# Side-chain substitutions in a minibinder against a Paenibacillus metallophosphoesterase

A tyrosine on a strand of the target, a metallophosphoesterase from Paenibacillus, stood out at the modelled site, where it lay among phenylalanines of an 89-residue minibinder. All structures and outcomes described here were computed from predicted interfaces, not measured.

Target sequence: MNMTQPIQEQDRFVQKEGHLVSDMGGEKVMMSIQSGRYYNLGSTGGHIWELIAEERTLAELVDALASEYEIEPEICRVQVVQFLEHLTREGLINVTRGA

Starting binder: SEARKNFLGGRYYNGATIAPDPEDKEASRKFFEEIKEKFGKEKFKKMLDEISEEIEEDEEIFKNSKNKKEKKTVKDGKEIFKELKKENQ

Modelled complex:
């Protein structure tokens, strides 16, 4: 999905299938079968990856992460959006625009 | 704390652990060396084993697939991880 529209609070995100993942003590290293590329998502990125094993909205992700990491919600939102945009460009997740 | 300020600001977030072109063997080697250096040999070997097992399962699933790119990815992944396991005995 191209970035013709900014990610919004009600947009939903979920893992695509077709990736191999190893948990490295709280960080995740992943291989995409589709592209043959490898990723180190890290601990926080790996946490987001786990959260979107089931479809989640941006709002839900920010709420979960801001409470756990004691980060200001707006800073959290900006960084989560940037991370999700990256995952989308890499073809690792599906995005469904909110109603 | 500093960890909270760097929530997603780690190397792979900001540099987006850039997935090397599968045919760029030097970039792939560097990617894995950085992982090994960060996590140490034992966790790295565990990662190699886990992904190798997944590749072998996927190889069987993709053996008759019509998606040539995915078949190549699985086959190439098998060879890459086989070599990595040998190098890290």
């Amino acid at each position: 999905m191209n970035m013709t529209q900014p990610i919004q609070e009600q947009d939903r995100f979920v893992q695509k299938e077709g990736h191999l993942v190893s948990d490295m003590g709280g960080e995740k290293v992943m291989m995409s079968i589709q592209s043959g590329r490898y990723y180190n998502l890290g601990s926080t990125g790996g946490h987001i990856w786990e959260l979107i094993a089931e479809e989640r909205t941006l709002a839900e992700l920010v709420d979960a992460l801001a409470s756990e990491y004691e980060i200001e919600p707006e800073i959290c939102r900006v960084q989560v959006v940037q991370f999700l945009e990256h995952l989308t460009r890499e073809g690792l997740i599906n995005v469904t625009r909110g109603a | 704390s500093e960890a909270r300020k760097n929530f997603l600001g780690g190397r792979y977030y900001n540099g987006a652990t850039i997935a090397p072109d599968p045919e760029d063997k030097e970039a792939s080697r560097k990617f894995f060396e950085e992982i090994k250096e960060k996590f140490g040999k034992e966790k790295f070997k565990k990662m190699l084993d886990e992904i190798s097992e997944e590749i072998e399962e996927d190889e069987e699933i993709f053996k008759n697939s019509k998606n040539k790119k995915e078949k190549k990815t699985v086959k190439d992944g098998k060879e890459i991880f086989k070599e990595l396991k040998k190098e890290n005995q």

That tyrosine, target Y38, met binder F31, F32 and F81. The binder's helices also covered target L20, M24, V29 and I33, while an early loop reached target T44 and Q79. Each variant was made from, and compared with, the best design so far.

## T17V/F31Y/I80W

Computed binding went down with T17V/F31Y/I80W. Binder T17, on the strand, and F31, in helix 1, had packed against target Y39, with F31 also meeting Y38, which I80 in helix 3 only grazed. The variant could not be placed reliably, so the cause remained unresolved.

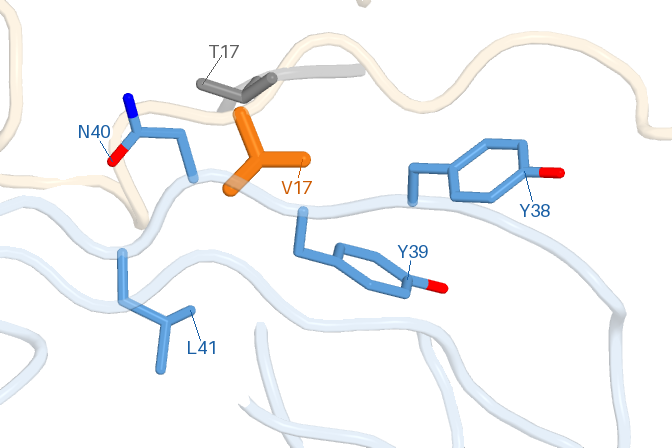
T17V is shown with the old side chain in gray, the new one in orange, and target Y38, Y39, N40 and L41 in blue. These views use one predicted model apiece and draw its polar contacts as dashes; the discussion ignores those that don't recur across predictions.

## F32E

The single substitution F32E underperformed in silico. Binder F32 in helix 1 had rested on target Y38, and the glutamate variant gave no dependable pose. Exchanging a ring for a charge probably removed aromatic packing and made this surface costly to bury.

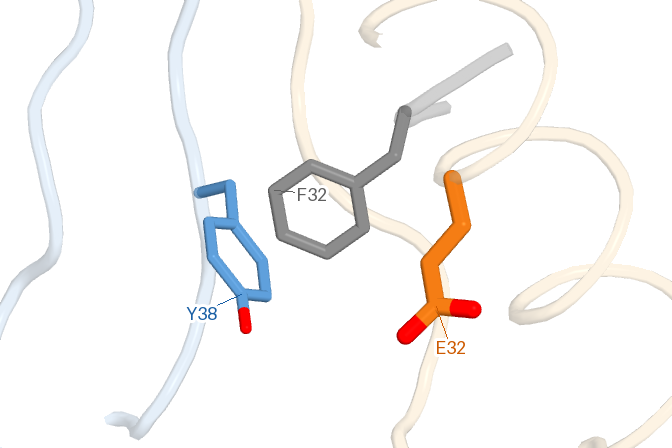
F32E is shown beside target Y38.

## F7L/Y13H

F7L/Y13H left computed binding about the same. In the binder loop, F7 had reached target T44, L65, Y69, I71, C76, Q79 and V80, whereas leucine retained only T44. Binder Y13 had packed on target F83, while histidine merely brushed Q82. The contacts did not explain why these losses cost so little.

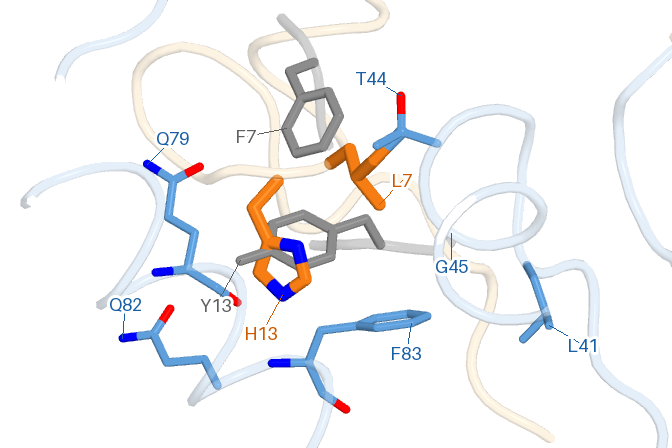
F7L/Y13H is shown near target T44, Q79, Q82 and F83, with the old binder laid onto the new pose.

## Y12F/F39L/G77L

With Y12F/F39L/G77L, computed binding fell. Binder F39 in helix 1 had covered target M24 and E27, loop residue Y12 had no steady partner, and G77 in helix 3 scarcely reached target Y38. Losing the F39 ring may have mattered, but no trustworthy pose emerged to support this.

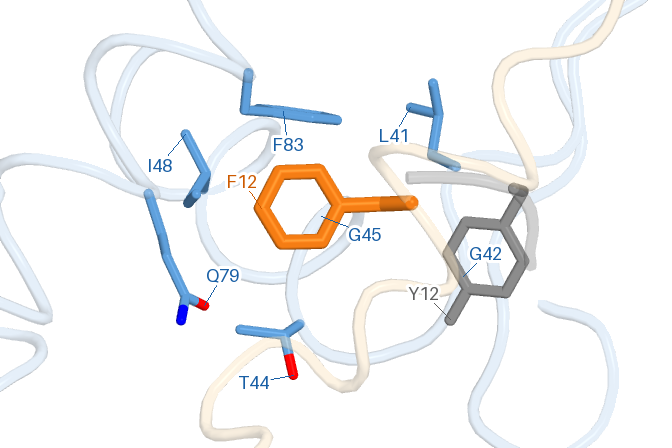
Y12F is shown with target L41, T44, Q79 and F83.

## F7V/T17Q/I51Y

F7V/T17Q/I51Y performed on a par with the starting design in silico. Binder V7 kept a reduced footprint on target T44, I71 and Q79, and Q17 largely withdrew from target Y39. In helix 2, Y51 extended the isoleucine's contact with target S22 to L20 and V21 and hydrogen-bonded to the V29 and M30 backbone. Gains and losses may have cancelled, and the variant was not kept.

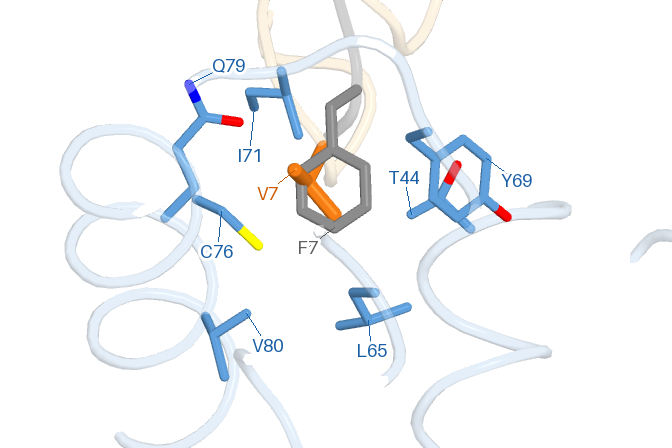
F7V is shown among target T44, Y69, I71 and Q79.

## T17L/F32Y/K69N

T17L/F32Y/K69N lowered computed binding. Binder T17 and F32 had packed on target Y39 and Y38, respectively, while K69 in helix 3 skimmed target Q34. The new pose was too uncertain to interpret, although disturbed packing around the target tyrosines was a possible cause.

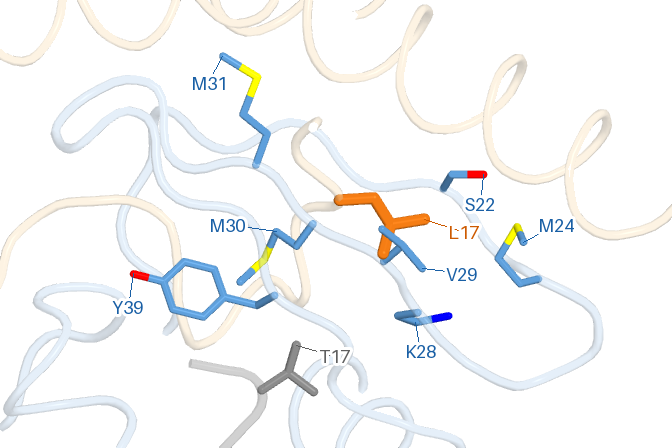
T17L is shown with target V29, M31 and Y39, with the variant laid onto the earlier design's pose.

## Y13H/M47V/D58L

The Y13H/M47V/D58L variant underperformed in silico. Binder Y13 had contacted target F83; in helix 2, M47 had spanned target S22, M24 and V29, and D58 had met target I33. Valine is shorter than methionine and less suited to helices, but without a reliable pose this explanation stayed tentative.

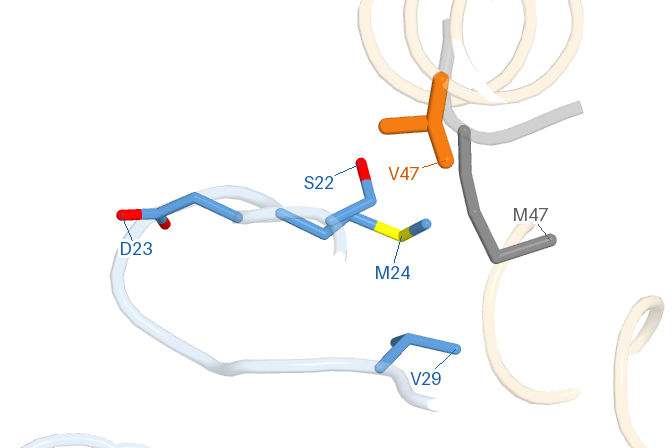
M47V is shown beside target S22, D23, M24 and V29.

## E54Q/D58Y

Computed binding went up sharply with E54Q/D58Y. In binder helix 2, Q54 kept the glutamate's packing on target L20 and added a hydrogen bond to the V21 backbone. Binder Y58 retained the contact with target I33, spread onto G18 and L20, and hydrogen-bonded to the G18 backbone.

Unlike carboxylates, glutamine and tyrosine can donate hydrogen bonds and lie against nonpolar residues without burying a charge. This probably suited a patch that mixed hydrophobic side chains with accessible backbone. Neither substitution was tested alone, and both were carried forward in the best design so far.

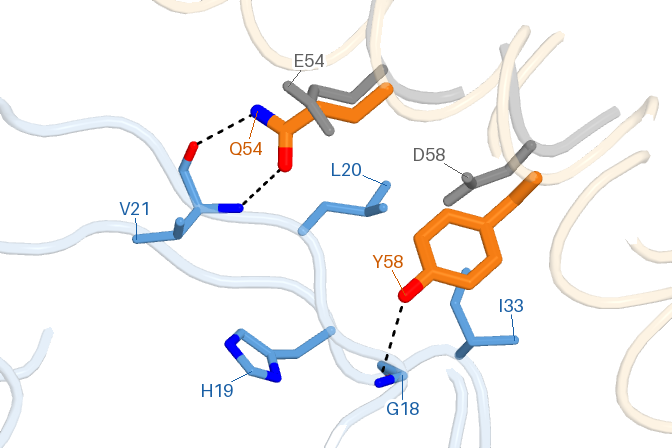
E54Q/D58Y is shown with target G18, H19, L20, V21 and I33.

## F32Y/E70D

F32Y/E70D sent computed binding down sharply. Binder Y32 still packed on target Y38 and even gained a hydrogen bond to it. In helix 3, however, shortening binder E70 to aspartate nearly removed its packing on target I33 and Q34, and binder I35 lost target N40. The added bond apparently could not offset the lost packing or the cost of accommodating a hydroxyl.

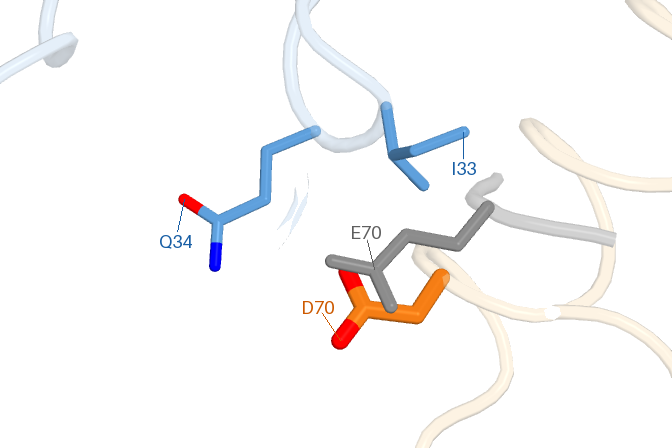
E70D is shown beside target I33 and Q34.

## R4Q/A16N/Q54I

R4Q/A16N/Q54I underperformed by a wide margin in silico. Binder loop positions 4 and 16 made marginal contact at most, before or after. Binder I54 still packed on target L20 but lacked the glutamine's hydrogen bond to V21. The binder strand also lost backbone bonds from T17 to target N40 and from A19 to target Y38, along with I18 packing on target Y39. Either the missing amide or the loosened strand could have contributed.

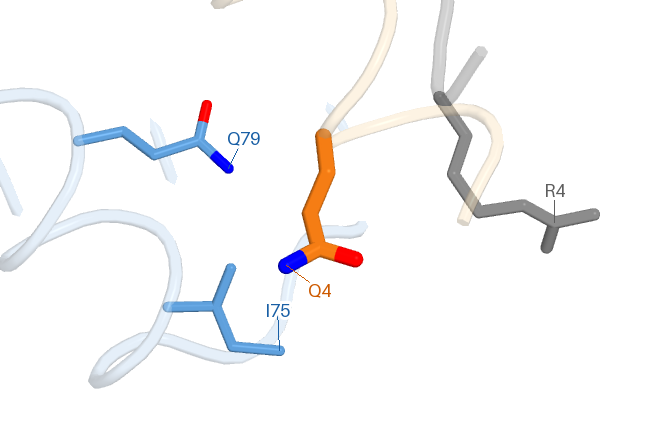
R4Q is shown near target I75 and Q79, with the old binder laid onto the new pose.

## F44Y

Computed binding was essentially unchanged by F44Y. Either ring at this position in binder helix 2 only grazed target M24, so the hydroxyl probably had little to engage. The substitution was not retained.

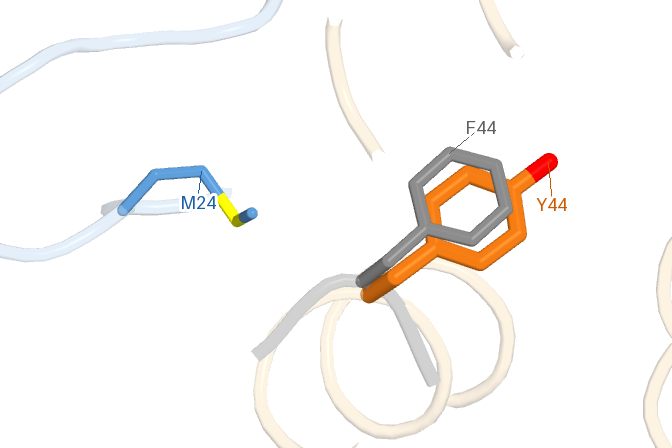
F44Y is shown beside target M24.

## K69Y/E70H/G77Y

K69Y/E70H/G77Y outperformed the best design so far in silico. In binder helix 3, G77 had made no steady contact, whereas Y77 packed on target L20, M31, S32, I33, G36 and Y38 and hydrogen-bonded to the S32 and R37 backbone. Binder Y69 replaced the lysine's glancing contact with hydrogen bonds to the backbone of target Q34, S35 and G36. Binder H70 kept target I33 but gave up Q34.

Elsewhere, binder S28 gained a hydrogen bond to target Y38, while binder A19 and T73 lost their bonds to the target backbone. The tyrosines plausibly filled unused space while anchoring their hydroxyls, although their separate effects were not isolated. All three substitutions were carried forward.

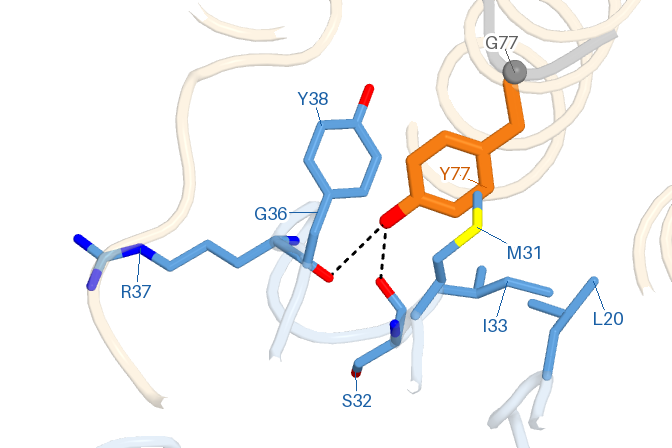
G77Y is shown among target L20, M31, S32, I33, R37 and Y38.

## F44R/F62M/Y69A

Computed binding dropped with F44R/F62M/Y69A. Binder A69 lost the tyrosine's hydrogen bonds to the target Q34–G36 backbone, and M62 in helix 2 barely reached target I33, where phenylalanine had packed. Binder position 44 remained peripheral. A looser hold on this target loop was a likely cause, though binder I55 also lost target L20.

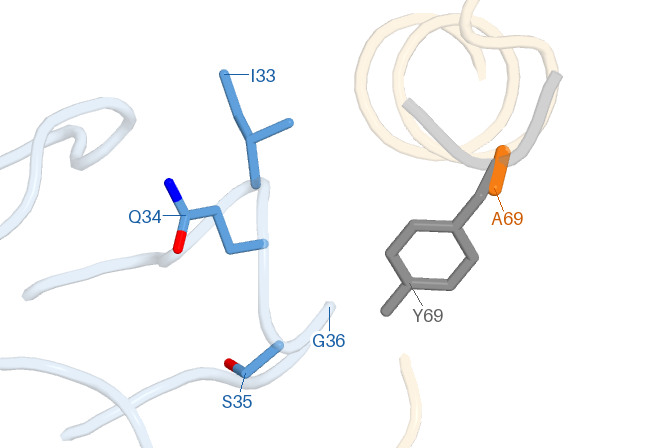
Y69A is shown beside target I33, Q34, S35 and G36.

## K41E/Y77V/I80D

K41E/Y77V/I80D reduced computed binding. Of the tyrosine's broad contacts, binder V77 kept only target M31, and the hydrogen bonds to the backbone disappeared. Binder D80 gained a hydrogen bond to target Y38 as binder S28 lost its own, while position 41 in helix 2 stayed off the interface. Removing the ring seemed the likeliest cause, but it was not tested separately.

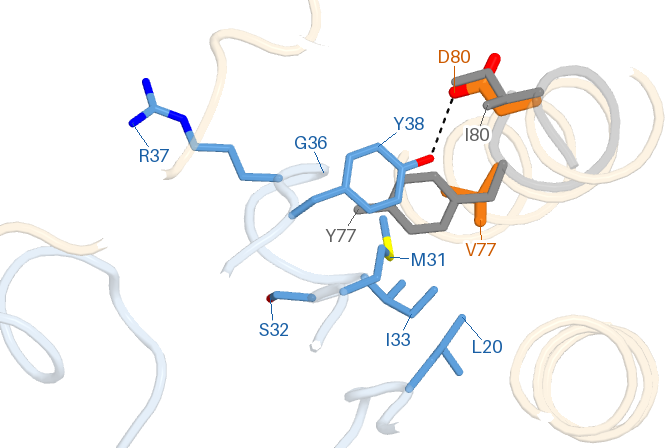
Y77V/I80D is shown with target L20, M31, I33 and Y38.

## F32Y/Y58D

In silico, F32Y/Y58D underperformed badly. Binder F32 had packed on target Y38, and Y58 had covered target G18, L20 and I33 while bonding to the G18 and H19 backbone. No reliable pose was obtained. Losing Y58 plausibly hurt, but the starting design had been placed with aspartate there, and every variant containing F32Y had underperformed.

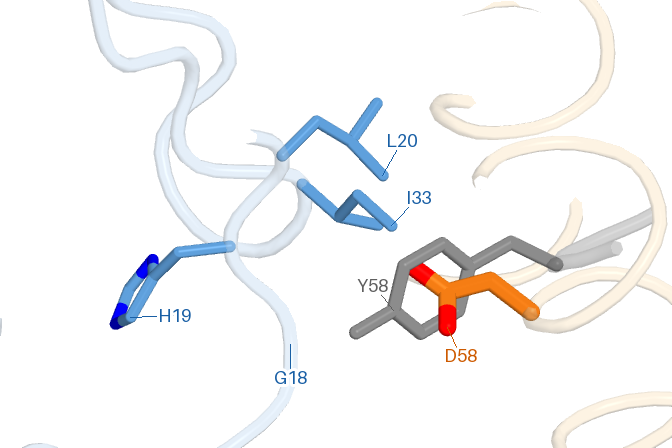
Y58D is shown with target G18, H19, L20 and I33.

## L8R/P22L/E50Q

Computed binding held steady with L8R/P22L/E50Q. In the binder loops, R8 traded the leucine's packing on target T44, Q79 and F83 for a backbone hydrogen bond to T44. Binder L22 kept the proline's contact with target G36, adding a backbone bond there and packing on Y38. In helix 2, Q50 preserved the hydrogen bond to target S22. These changes appeared to balance, and none was kept.

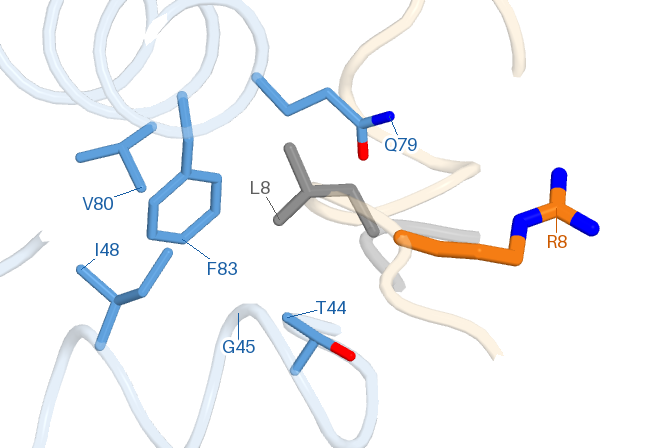
L8R is shown near target T44, I48, Q79 and F83.

## D21G

The single substitution D21G raised computed binding. Binder loop residue D21 had no steady target partner, whereas glycine formed a backbone-to-backbone hydrogen bond with target G36. Binder A19 regained its backbone bond to target Y38, and I18 packed on target Y39 and E90, although binder A19, P20 and P22 lost some packing.

Glycine can adopt backbone angles that are unfavorable for other residues, which probably let the binder strand pair further along the target. D21G was carried forward.

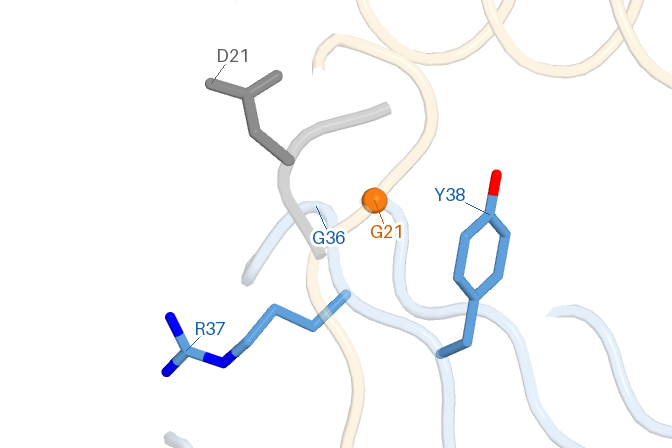
D21G is shown beside target G36, R37 and Y38.

## K5Y/M47Y/I80W

Computed binding went down with K5Y/M47Y/I80W. Binder Y47 kept the methionine's packing on target S22, M24 and V29 and added a hydrogen bond to the V29 backbone. Binder W80 turned a faint contact with target Y38 into a hydrogen bond, and loop position 5 stayed marginal. Apart from binder I51 losing target S22, the contacts offered little explanation.

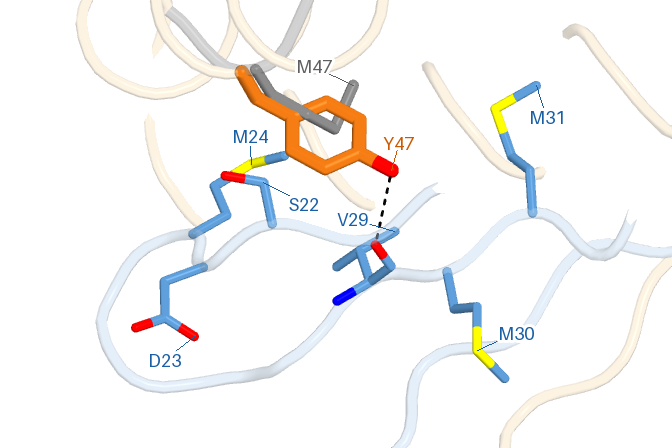
M47Y is shown with target S22, M24, V29 and M31.

## D21G/E54Q/D58Y/K69Y/E70H/G77Y

The best design overall combined these six substitutions. It far outperformed the starting design in silico, and its interface was predicted with confidence.

Final binder: SEARKNFLGGRYYNGATIAPGPEDKEASRKFFEEIKEKFGKEKFKKMLDEISEQIEEYEEIFKNSKNKYHKKTVKDYKEIFKELKKENQ

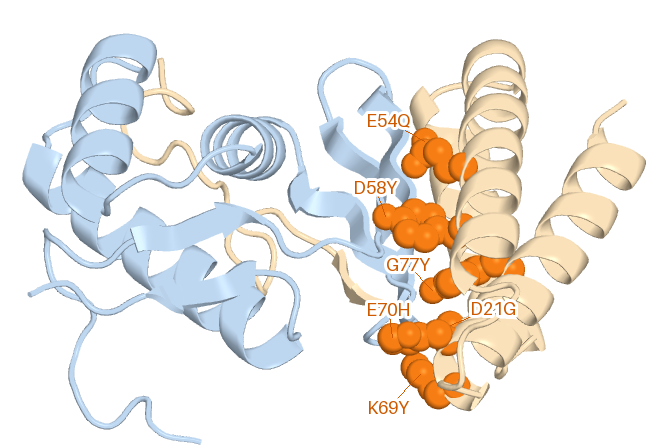
The whole complex is shown with the target in pale blue, the binder in pale orange, and side chains that differ from the start as orange spheres.

## What the predictions favored

The predictions favored uncharged side chains that packed around target L20, M31 and I33 while hydrogen-bonding to nearby backbone. Glutamine at binder position 54 and tyrosines at 58, 69 and 77 filled this role, with F62 and H70 also covering target I33, although the evidence came from grouped substitutions. Around target Y38, the models preferred phenylalanine at binder position 32 and glycine at 21, which extended the backbone pairing of binder T17 and A19. Binder positions 7, 8 and 44 appeared more tolerant of change.

The predictions argued against glutamate at binder position 32 and, less directly, tyrosine there. They also disfavored variants that trimmed the tyrosines at 58, 69 or 77, removed the amide at 54, or replaced M47. An extra hydrogen bond did not by itself ensure higher computed binding: the favored designs bonded to the target's backbone while keeping its nonpolar patch covered.